# Varying a nanobody against a clostridial oxidoreductase

The target is an LLM class flavin-dependent oxidoreductase from Clostridia, possibly just one domain of it.

Target sequence: MTIKDEIKAKIISKGWTIKDVAAELEKRYNSSYSPENLSNKLRRGTIKYQEVKDIADIIGYKIEWIKKQ

Starting nanobody, numbered sequentially: QVQLQESGGGLVAAGGSLRLSCAASGNSISDDLLGWYRQAPGKERELVASIAPYGFTDYADSVKGRFTISRDNAKNTVYLAMASLKPEDTAVYYCAALENPVLVLVPEPTSNFDYWGQGTQVTVSS

Co-folded model of the target and the binder:
Amino acid sequence: MTIKDEIKAKIISKGWTIKDVAAELEKRYNSSYSPENLSNKLRRGTIKYQEVKDIADIIGYKIEWIKKQ
Amino acid sequence: QVQLQESGGGLVAAGGSLRLSCAASGNSISDDLLGWYRQAPGKERELVASIAPYGFTDYADSVKGRFTISRDNAKNTVYLAMASLKPEDTAVYYCAALENPVLVLVPEPTSNFDYWGQGTQVTVSS
């Protein structure tokens, strides 16, 4: 939940568009992945953990577990 | 604090299987992120598998489909089932635990585990 909100914010702050992220996902999955599909998943919070991990990698981040302060 | 002790290592032929166990004492690990790392001679220690308190698992690409991490909170123990072993899986395997884990985005991942075991040797002969 929190990670899903964070990834959406990081896409924007790193200067990526949903269109460009979706294009990179298409390359990784070797299958169609529309910007509309991605946008809906981000808005609804239905994006899968593996998808979040892949998006993070595209925009220059990794998903990591850390100790909560 | 938590003390971790690995067991189940040994010599096994290529294609074989092993199951590593890591027993925790001191505190419960039920709310911890648990992981297995390995370090082969001349290489840096690498994450092999991890399991979150809520069930998500993650695996290194090199072991996906062959290794399975699991936990038994009642026994305060984490396991690594290793199948289809290859000579390149030869390494010292370390159990690790991270308290109060939260998932974040970071520019560069670091090893943040609080507790580490002493390691158990796995040797896969060709």
């Amino acid at each position: 939940m929190t990670i899903k909100d964070e990834i959406k914010a990081k896409i924007i702050s790193k200067g990526w568009t949903i269109k460009d992220v979706a294009a990179e996902l298409e390359k990784r999955y070797n299958s169609s992945y529309s910007p509309e599909n991605l946008s809906n998943k981000l808005r609804r919070g239905t994006i899968k953990y593996q998808e979040v991990k892949d998006i993070a990698d595209i925009i220059g981040y990794k998903i990591e577990w850390i100790k909560k302060q | 604090q938590v003390q971790l002790q690995e067991s189940g290592g040994g010599l096994v032929a290529a294609g074989g299987s092993l199951r590593l166990s890591c027993a925790a004492s001191g505190n419960s690990i039920s709310d911890d992120l648990l992981g297995w790392y390995r370090q082969a001679p001349g290489k840096e220690r690498e994450l092999v598998a991890s399991i979150a308190p809520y069930g998500f698992t993650d695996y290194a690409d090199s072991v996906k489909g062959r290794f399975t991490i699991s936990r038994d909170n009642a026994k305060n123990t984490v396991y690594l089932a290793m199948a289809s072993l290859k000579p390149e899986d030869t390494a010292v395997y370390y159990c690790a635990a991270l308290e109060n884990p939260v998932l974040v985005l970071v520019p560069e991942p670091t090893s943040n585990f609080d507790y580490w075991g002493q390691g158990t040797q796995v040797t896969v002969s060709s």

All structures and binding effects here are computational predictions, not measurements.

## Variant 1: F56H/V102T

The nanobody's F56, in CDR2, rests against target Y49. Its V102, in CDR3, touches target I66 and K68 and forms a backbone hydrogen bond with I66. Does F56H/V102T sacrifice binding strength?

Prediction: No, strength improves, and this variant becomes the parent for further mutations. H56 has no stable contact, while T102 keeps the backbone bond and the K68 contact. Binder L105 gains a hydrogen bond to target E6, and binder L103 leaves target Y49 and E64. Neither mutation can be credited alone.

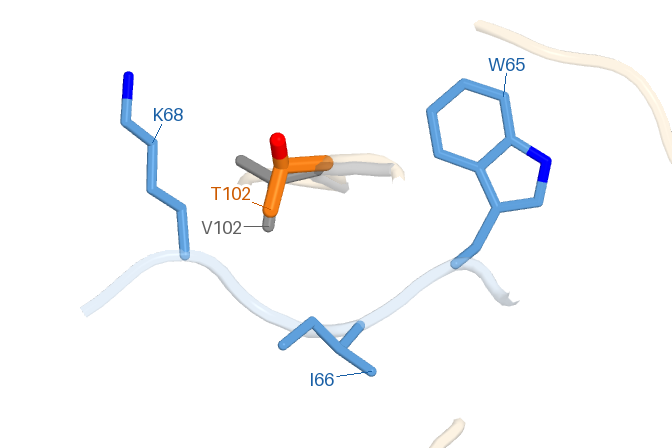
V102T beside target W65, I66 and K68, with the old side chain gray, the new one orange and target residues blue. In every panel, a dashed line is a polar contact in that particular model; the text follows the consensus of the predictions, so the two can differ.

## Variant 2: P101L

In CDR3, P101 lies against target W65. Would P101L strengthen the nanobody's grip?

Prediction: No, the grip weakens, so the parent stays. Leucine still touches W65, but binder L98 no longer does, and binder E99 loses its salt bridge to target K67. Leucine may unsettle the neighboring loop residues.

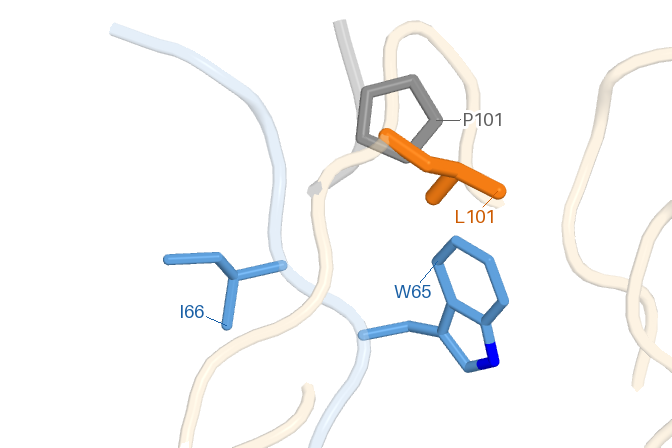
P101L with target W65 and I66.

## Variant 3: L98Q/L105F

Both leucines belong to CDR3. L98 touches target W65, I66 and K67, while L105 nestles among target I3, E6, I7, K10, Y61 and I63. Does L98Q/L105F undermine what the parent does well?

Prediction: Yes, severely, and the pair is dropped. No reliable binding arrangement emerges. Glutamine may be too polar, phenylalanine too bulky, or both.

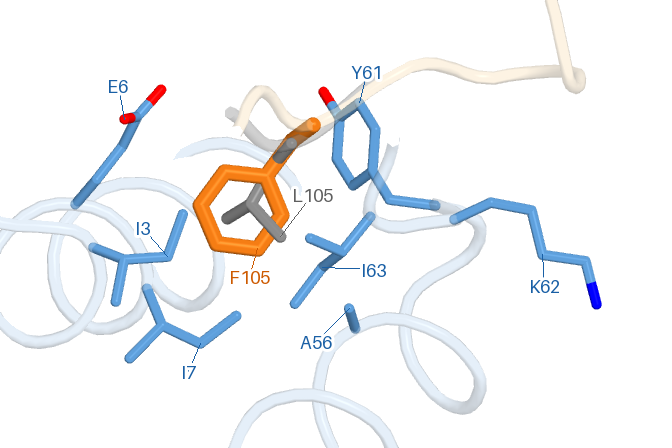
L105F among target I3, E6, I7, A56, Y61, K62 and I63.

## Variant 4: L105D/P107F

Binder L105 occupies a largely hydrophobic pocket between a target helix and strand, and nearby P107 touches target Y61. With L105D/P107F, should we expect improvement?

Prediction: No, expect a steep decline, so the parent stands. The nanobody cannot be placed with confidence. Burying aspartate is probably costly, though losing the proline could also matter.

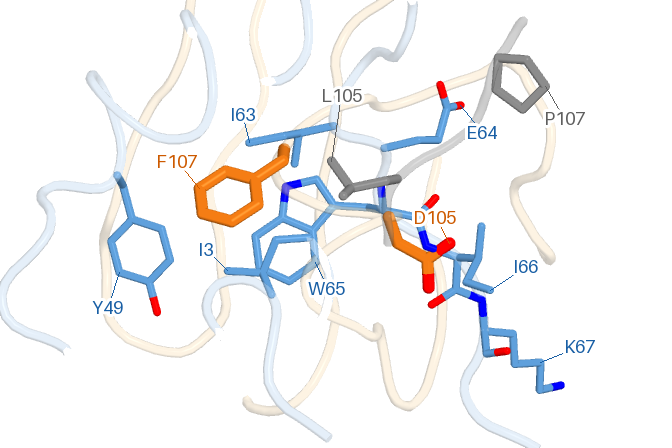
L105D/P107F laid onto the parent's pose, with target I3, Y49, I63, E64, W65, I66 and K67.

## Variant 5: L105K/P107L

The parent's L105 again starts in its pocket, with P107 against target Y61. Does L105K/P107L push affinity up or down?

Prediction: Sharply down, and neither mutation is kept. The modelled complex is too uncertain to read. A positive charge seems no more welcome than a negative one, although the proline change clouds the comparison.

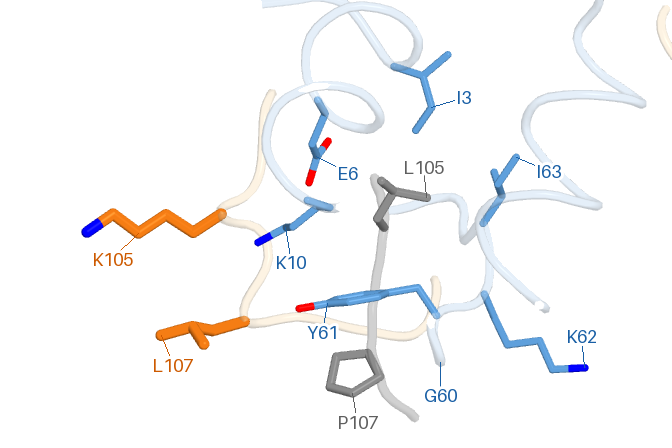
L105K/P107L laid onto the parent's pose, with target I3, E6, K10, G60, Y61, K62 and I63.

## Variant 6: L98Q/D114E

Binder L98 covers target W65 through K67, and D114, also in CDR3, forms a salt bridge with K67. Is L98Q/D114E enhancing, neutral or detrimental for affinity?

Prediction: Strongly detrimental, so it is discarded. There is no dependable pose. D114E preserves charge and L98Q also appears in variant 3, so suspicion falls on losing the hydrophobic leucine, without proof.

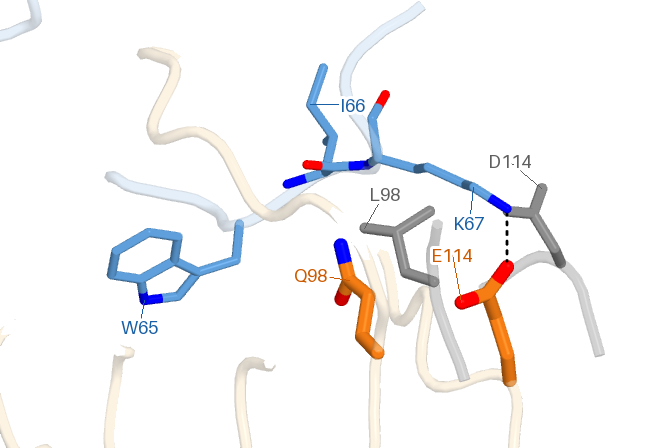
L98Q/D114E near target W65, I66 and K67.

## Variant 7: V106I

In CDR3, V106 pairs its backbone with target K62 and touches target E64. Does V106I cost binding strength?

Prediction: Yes, strength falls, and valine stays. Isoleucine retains these contacts, but backbone hydrogen bonds from binder L105 to target E6 and binder T110 to target E64 disappear. The extra bulk may nudge the loop aside.

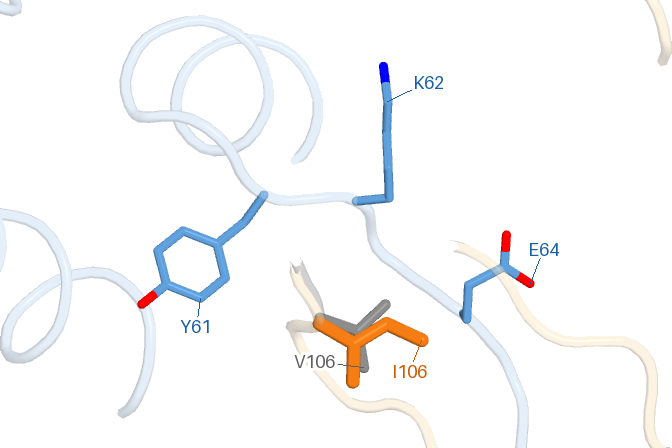
V106I beside target Y61, K62 and E64.

## Variant 8: P101I

The parent's P101 sits on target W65. Would P101I tighten binding?

Prediction: No, binding stays roughly level, and proline is retained. Isoleucine touches target W65 and I66. Binder L103 regains target E64, while binder L98 loses W65. Unlike leucine here, isoleucine spares the salt bridge from binder E99, which may explain why it is tolerated.

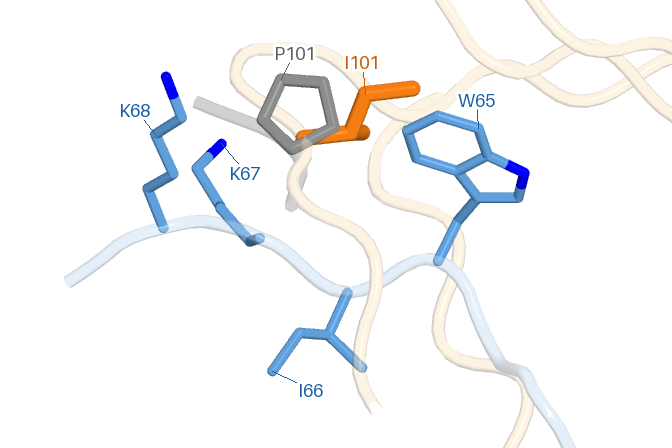
P101I with target W65, I66, K67 and K68.

## Variant 9: E99K

The CDR3 residue E99 forms a salt bridge with target K67. Does E99K undermine the parent's hold?

Prediction: Yes, it does, and glutamate remains. Lysine only grazes K67, probably because like charges repel. New contacts from binder L103 to target Y49 and binder N112 to target I66 evidently do not compensate.

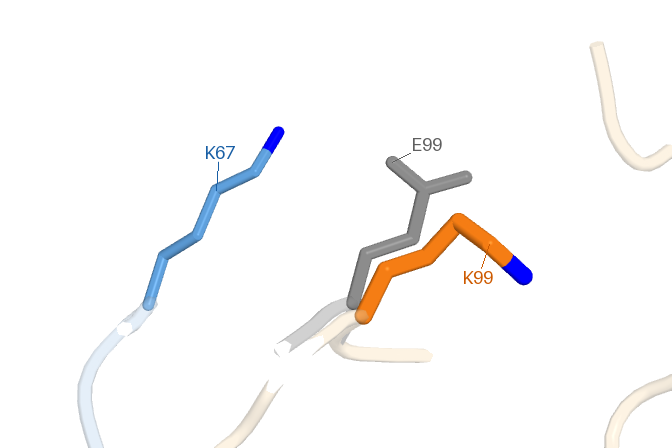
E99K and target K67.

## Variant 10: V106S

Binder V106 bonds to the backbone of target K62 and leans on target E64. Should we expect V106S to improve the nanobody?

Prediction: No, expect no meaningful change, so the parent carries on. Serine preserves these interactions, and binder V104 now also touches E64. This position seems to contribute mainly through its backbone.

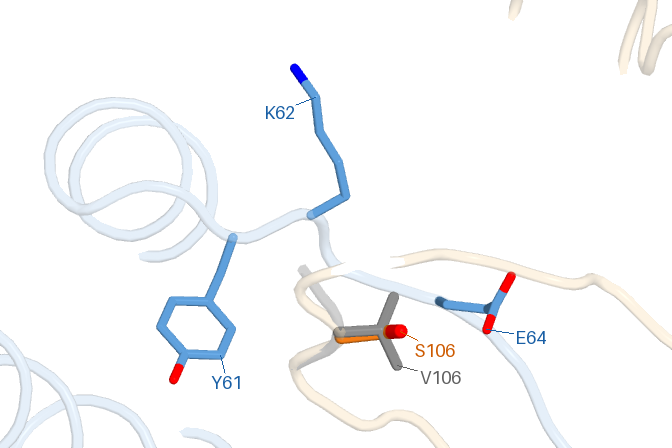
V106S beside target Y61, K62 and E64.

## Variant 11: L103P

In CDR3, L103 contacts target I3, I63 and W65. Which way does L103P move affinity?

Prediction: Up, making this the new parent. Proline keeps I3 and W65 but gives up I63, and binder V104 gains target E64. The ring may hold the loop in a shape suited to the target strand, while remaining hydrophobic.

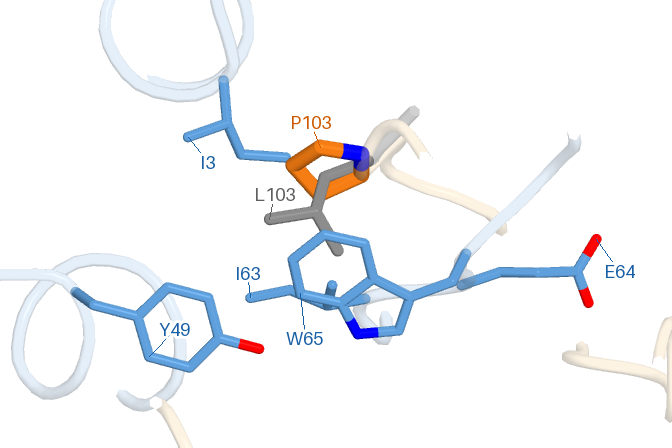
L103P among target I3, Y49, I63, E64 and W65.

## Variant 12: L33F

The nanobody's L33, in CDR1, touches target W65. Is L33F enhancing, neutral or detrimental at the interface?

Prediction: Enhancing, and it joins the parent. Phenylalanine maintains the contact, and binder P53 now reaches W65 too. A broad aromatic ring plausibly encloses the tryptophan more snugly.

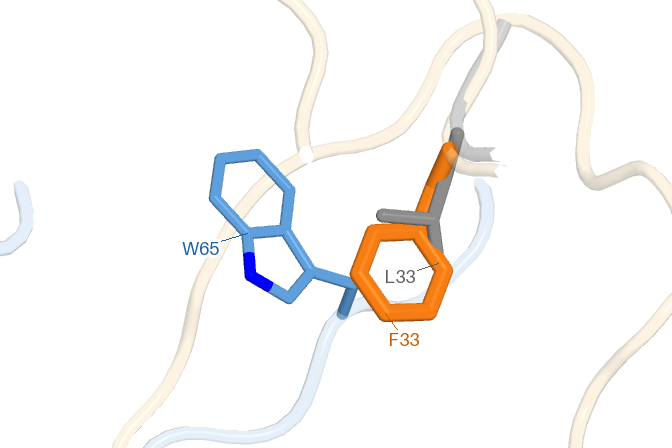
L33F and target W65.

## Variant 13: D114Y

Binder D114 lies against target K67 and pairs with its charge. Does D114Y sacrifice binding strength?

Prediction: Yes, strength is lost, and aspartate is kept. Tyrosine touches K67 but cannot form the salt bridge, the likely cause. Binder L105 also loses target I63, and binder P109 loses target E64.

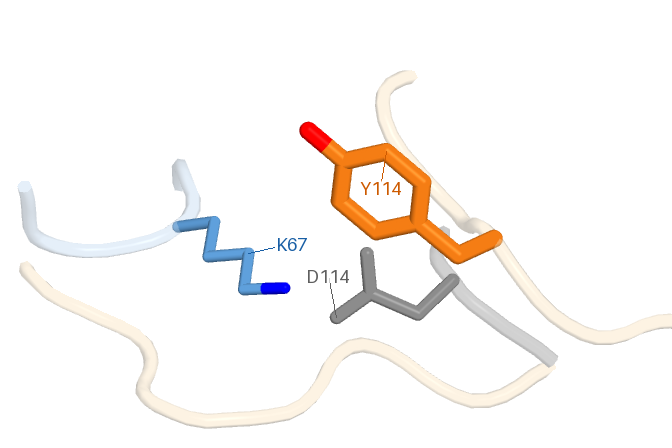
D114Y and target K67.

## Variant 14: S111Y/N112K

In CDR3, S111 has no lasting target contact, and N112 only brushes target W65. Would S111Y/N112K strengthen the grip?

Prediction: Yes, it does, and both mutations carry forward. Y111 makes a backbone hydrogen bond to target E64, which K112 touches only lightly. That bond or a favorable positive charge near E64 could help, but the two effects cannot be separated.

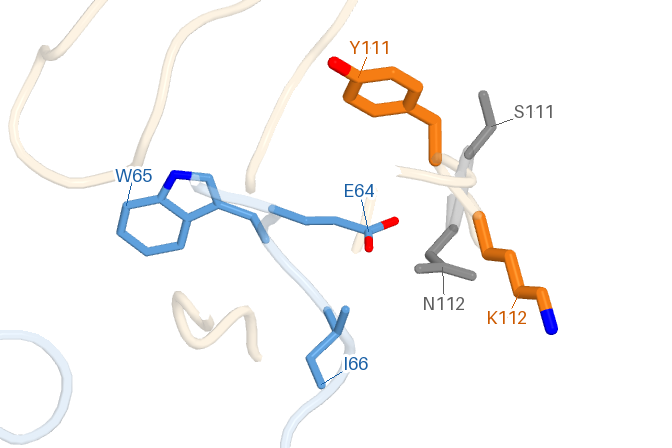
S111Y/N112K near target E64, W65 and I66.

## Variant 15: V106F/P109I

Binder V106 pairs with the backbone of target K62 and touches target E64, while P109, also in CDR3, rests on both. Does V106F/P109I undermine the parent's fit?

Prediction: Yes, greatly, and the pair is set aside. F106 keeps valine's contacts, but I109 loses E64 and binder L105 loses target I63. Crowding at 106 would agree with the isoleucine and serine results, though removing the proline may also distort the loop.

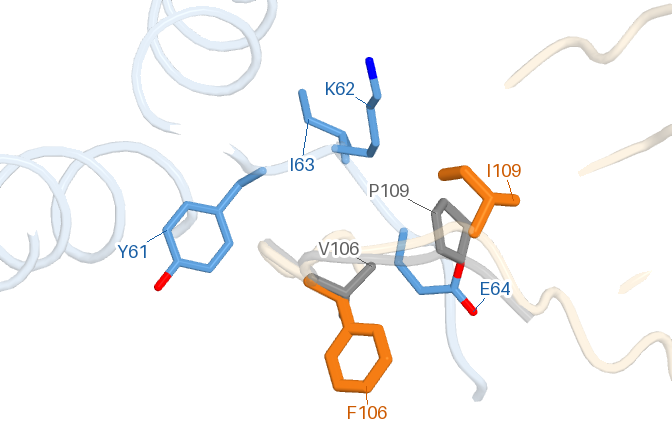
V106F/P109I beside target Y61, K62, I63 and E64.

## Variant 16: L105K

Binder L105 fills the pocket lined by target I3, I7, Y61 and I63, and hydrogen-bonds through its backbone to target E6. With L105K alone, should we expect improvement?

Prediction: No, expect a large decline, so leucine stays. No trustworthy pose is found. This mutation suffices to disrupt the modelled interface, probably by forcing a charge into hydrophobic surroundings.

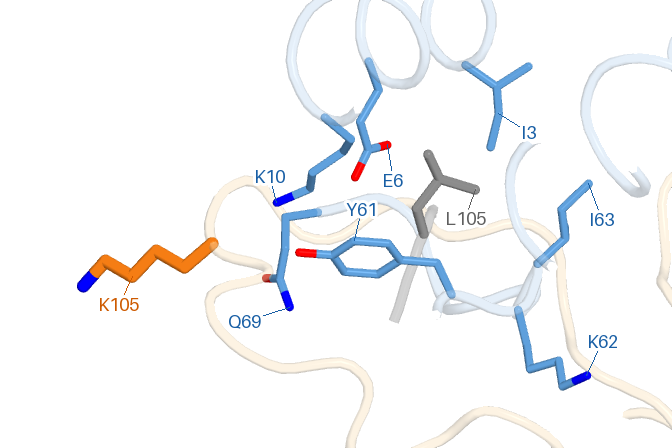
L105K laid onto the parent's pose, with target I3, E6, K10, Y61, K62, I63 and Q69.

## Variant 17: Y54G

In CDR2, Y54 makes no consistent target contact. Does Y54G push affinity up or down?

Prediction: Neither, it seems, and the parent is unchanged. Glycine makes no steady contact either, suggesting that this side chain contributes little.

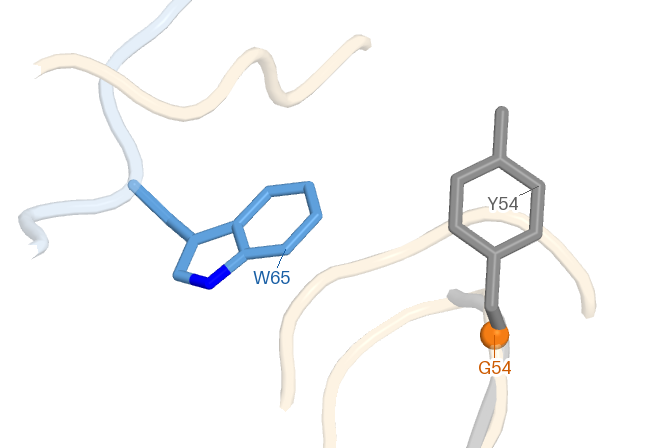
Y54G with target W65.

## What this target wants

The best design is variant 14, carrying L33F/F56H/V102T/L103P/S111Y/N112K. Its interface is confidently modelled, and it is predicted to bind far better than the starting nanobody.

Final sequence: QVQLQESGGGLVAAGGSLRLSCAASGNSISDDFLGWYRQAPGKERELVASIAPYGHTDYADSVKGRFTISRDNAKNTVYLAMASLKPEDTAVYYCAALENPTPVLVPEPTYKFDYWGQGTQVTVSS

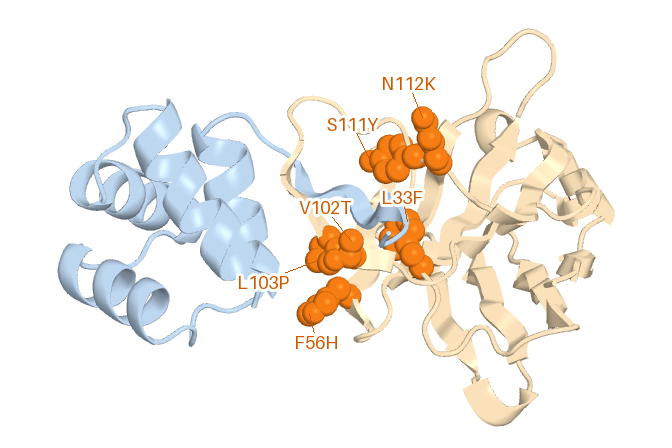
The final complex, with the target pale blue, the nanobody pale orange and side chains that differ from the start as orange spheres.

The predictions favor a CDR3 running along the target's K62–K67 strand, with backbone bonds from binder 106, 104, 102 and 100 to target K62, E64, I66 and K68, respectively. Proline suits binder 103, and valine or serine suits 106.

They also favor leucine at binder 105 for the pocket around target I3, I7, Y61 and I63. Target W65 is best served by hydrophobic binder neighbors: F33, L98, P103 and proline or isoleucine at 101. Acidic binder residues at 99 and 114 complement target K67. Binder D58 pairs with target K53, though its importance is untested.

The predictions argue against charge at binder 105, added bulk at 106, leucine at 101 and removing either acid facing target K67. Replacing binder L98, P107 or P109 also looks risky, although each is changed only alongside another mutation.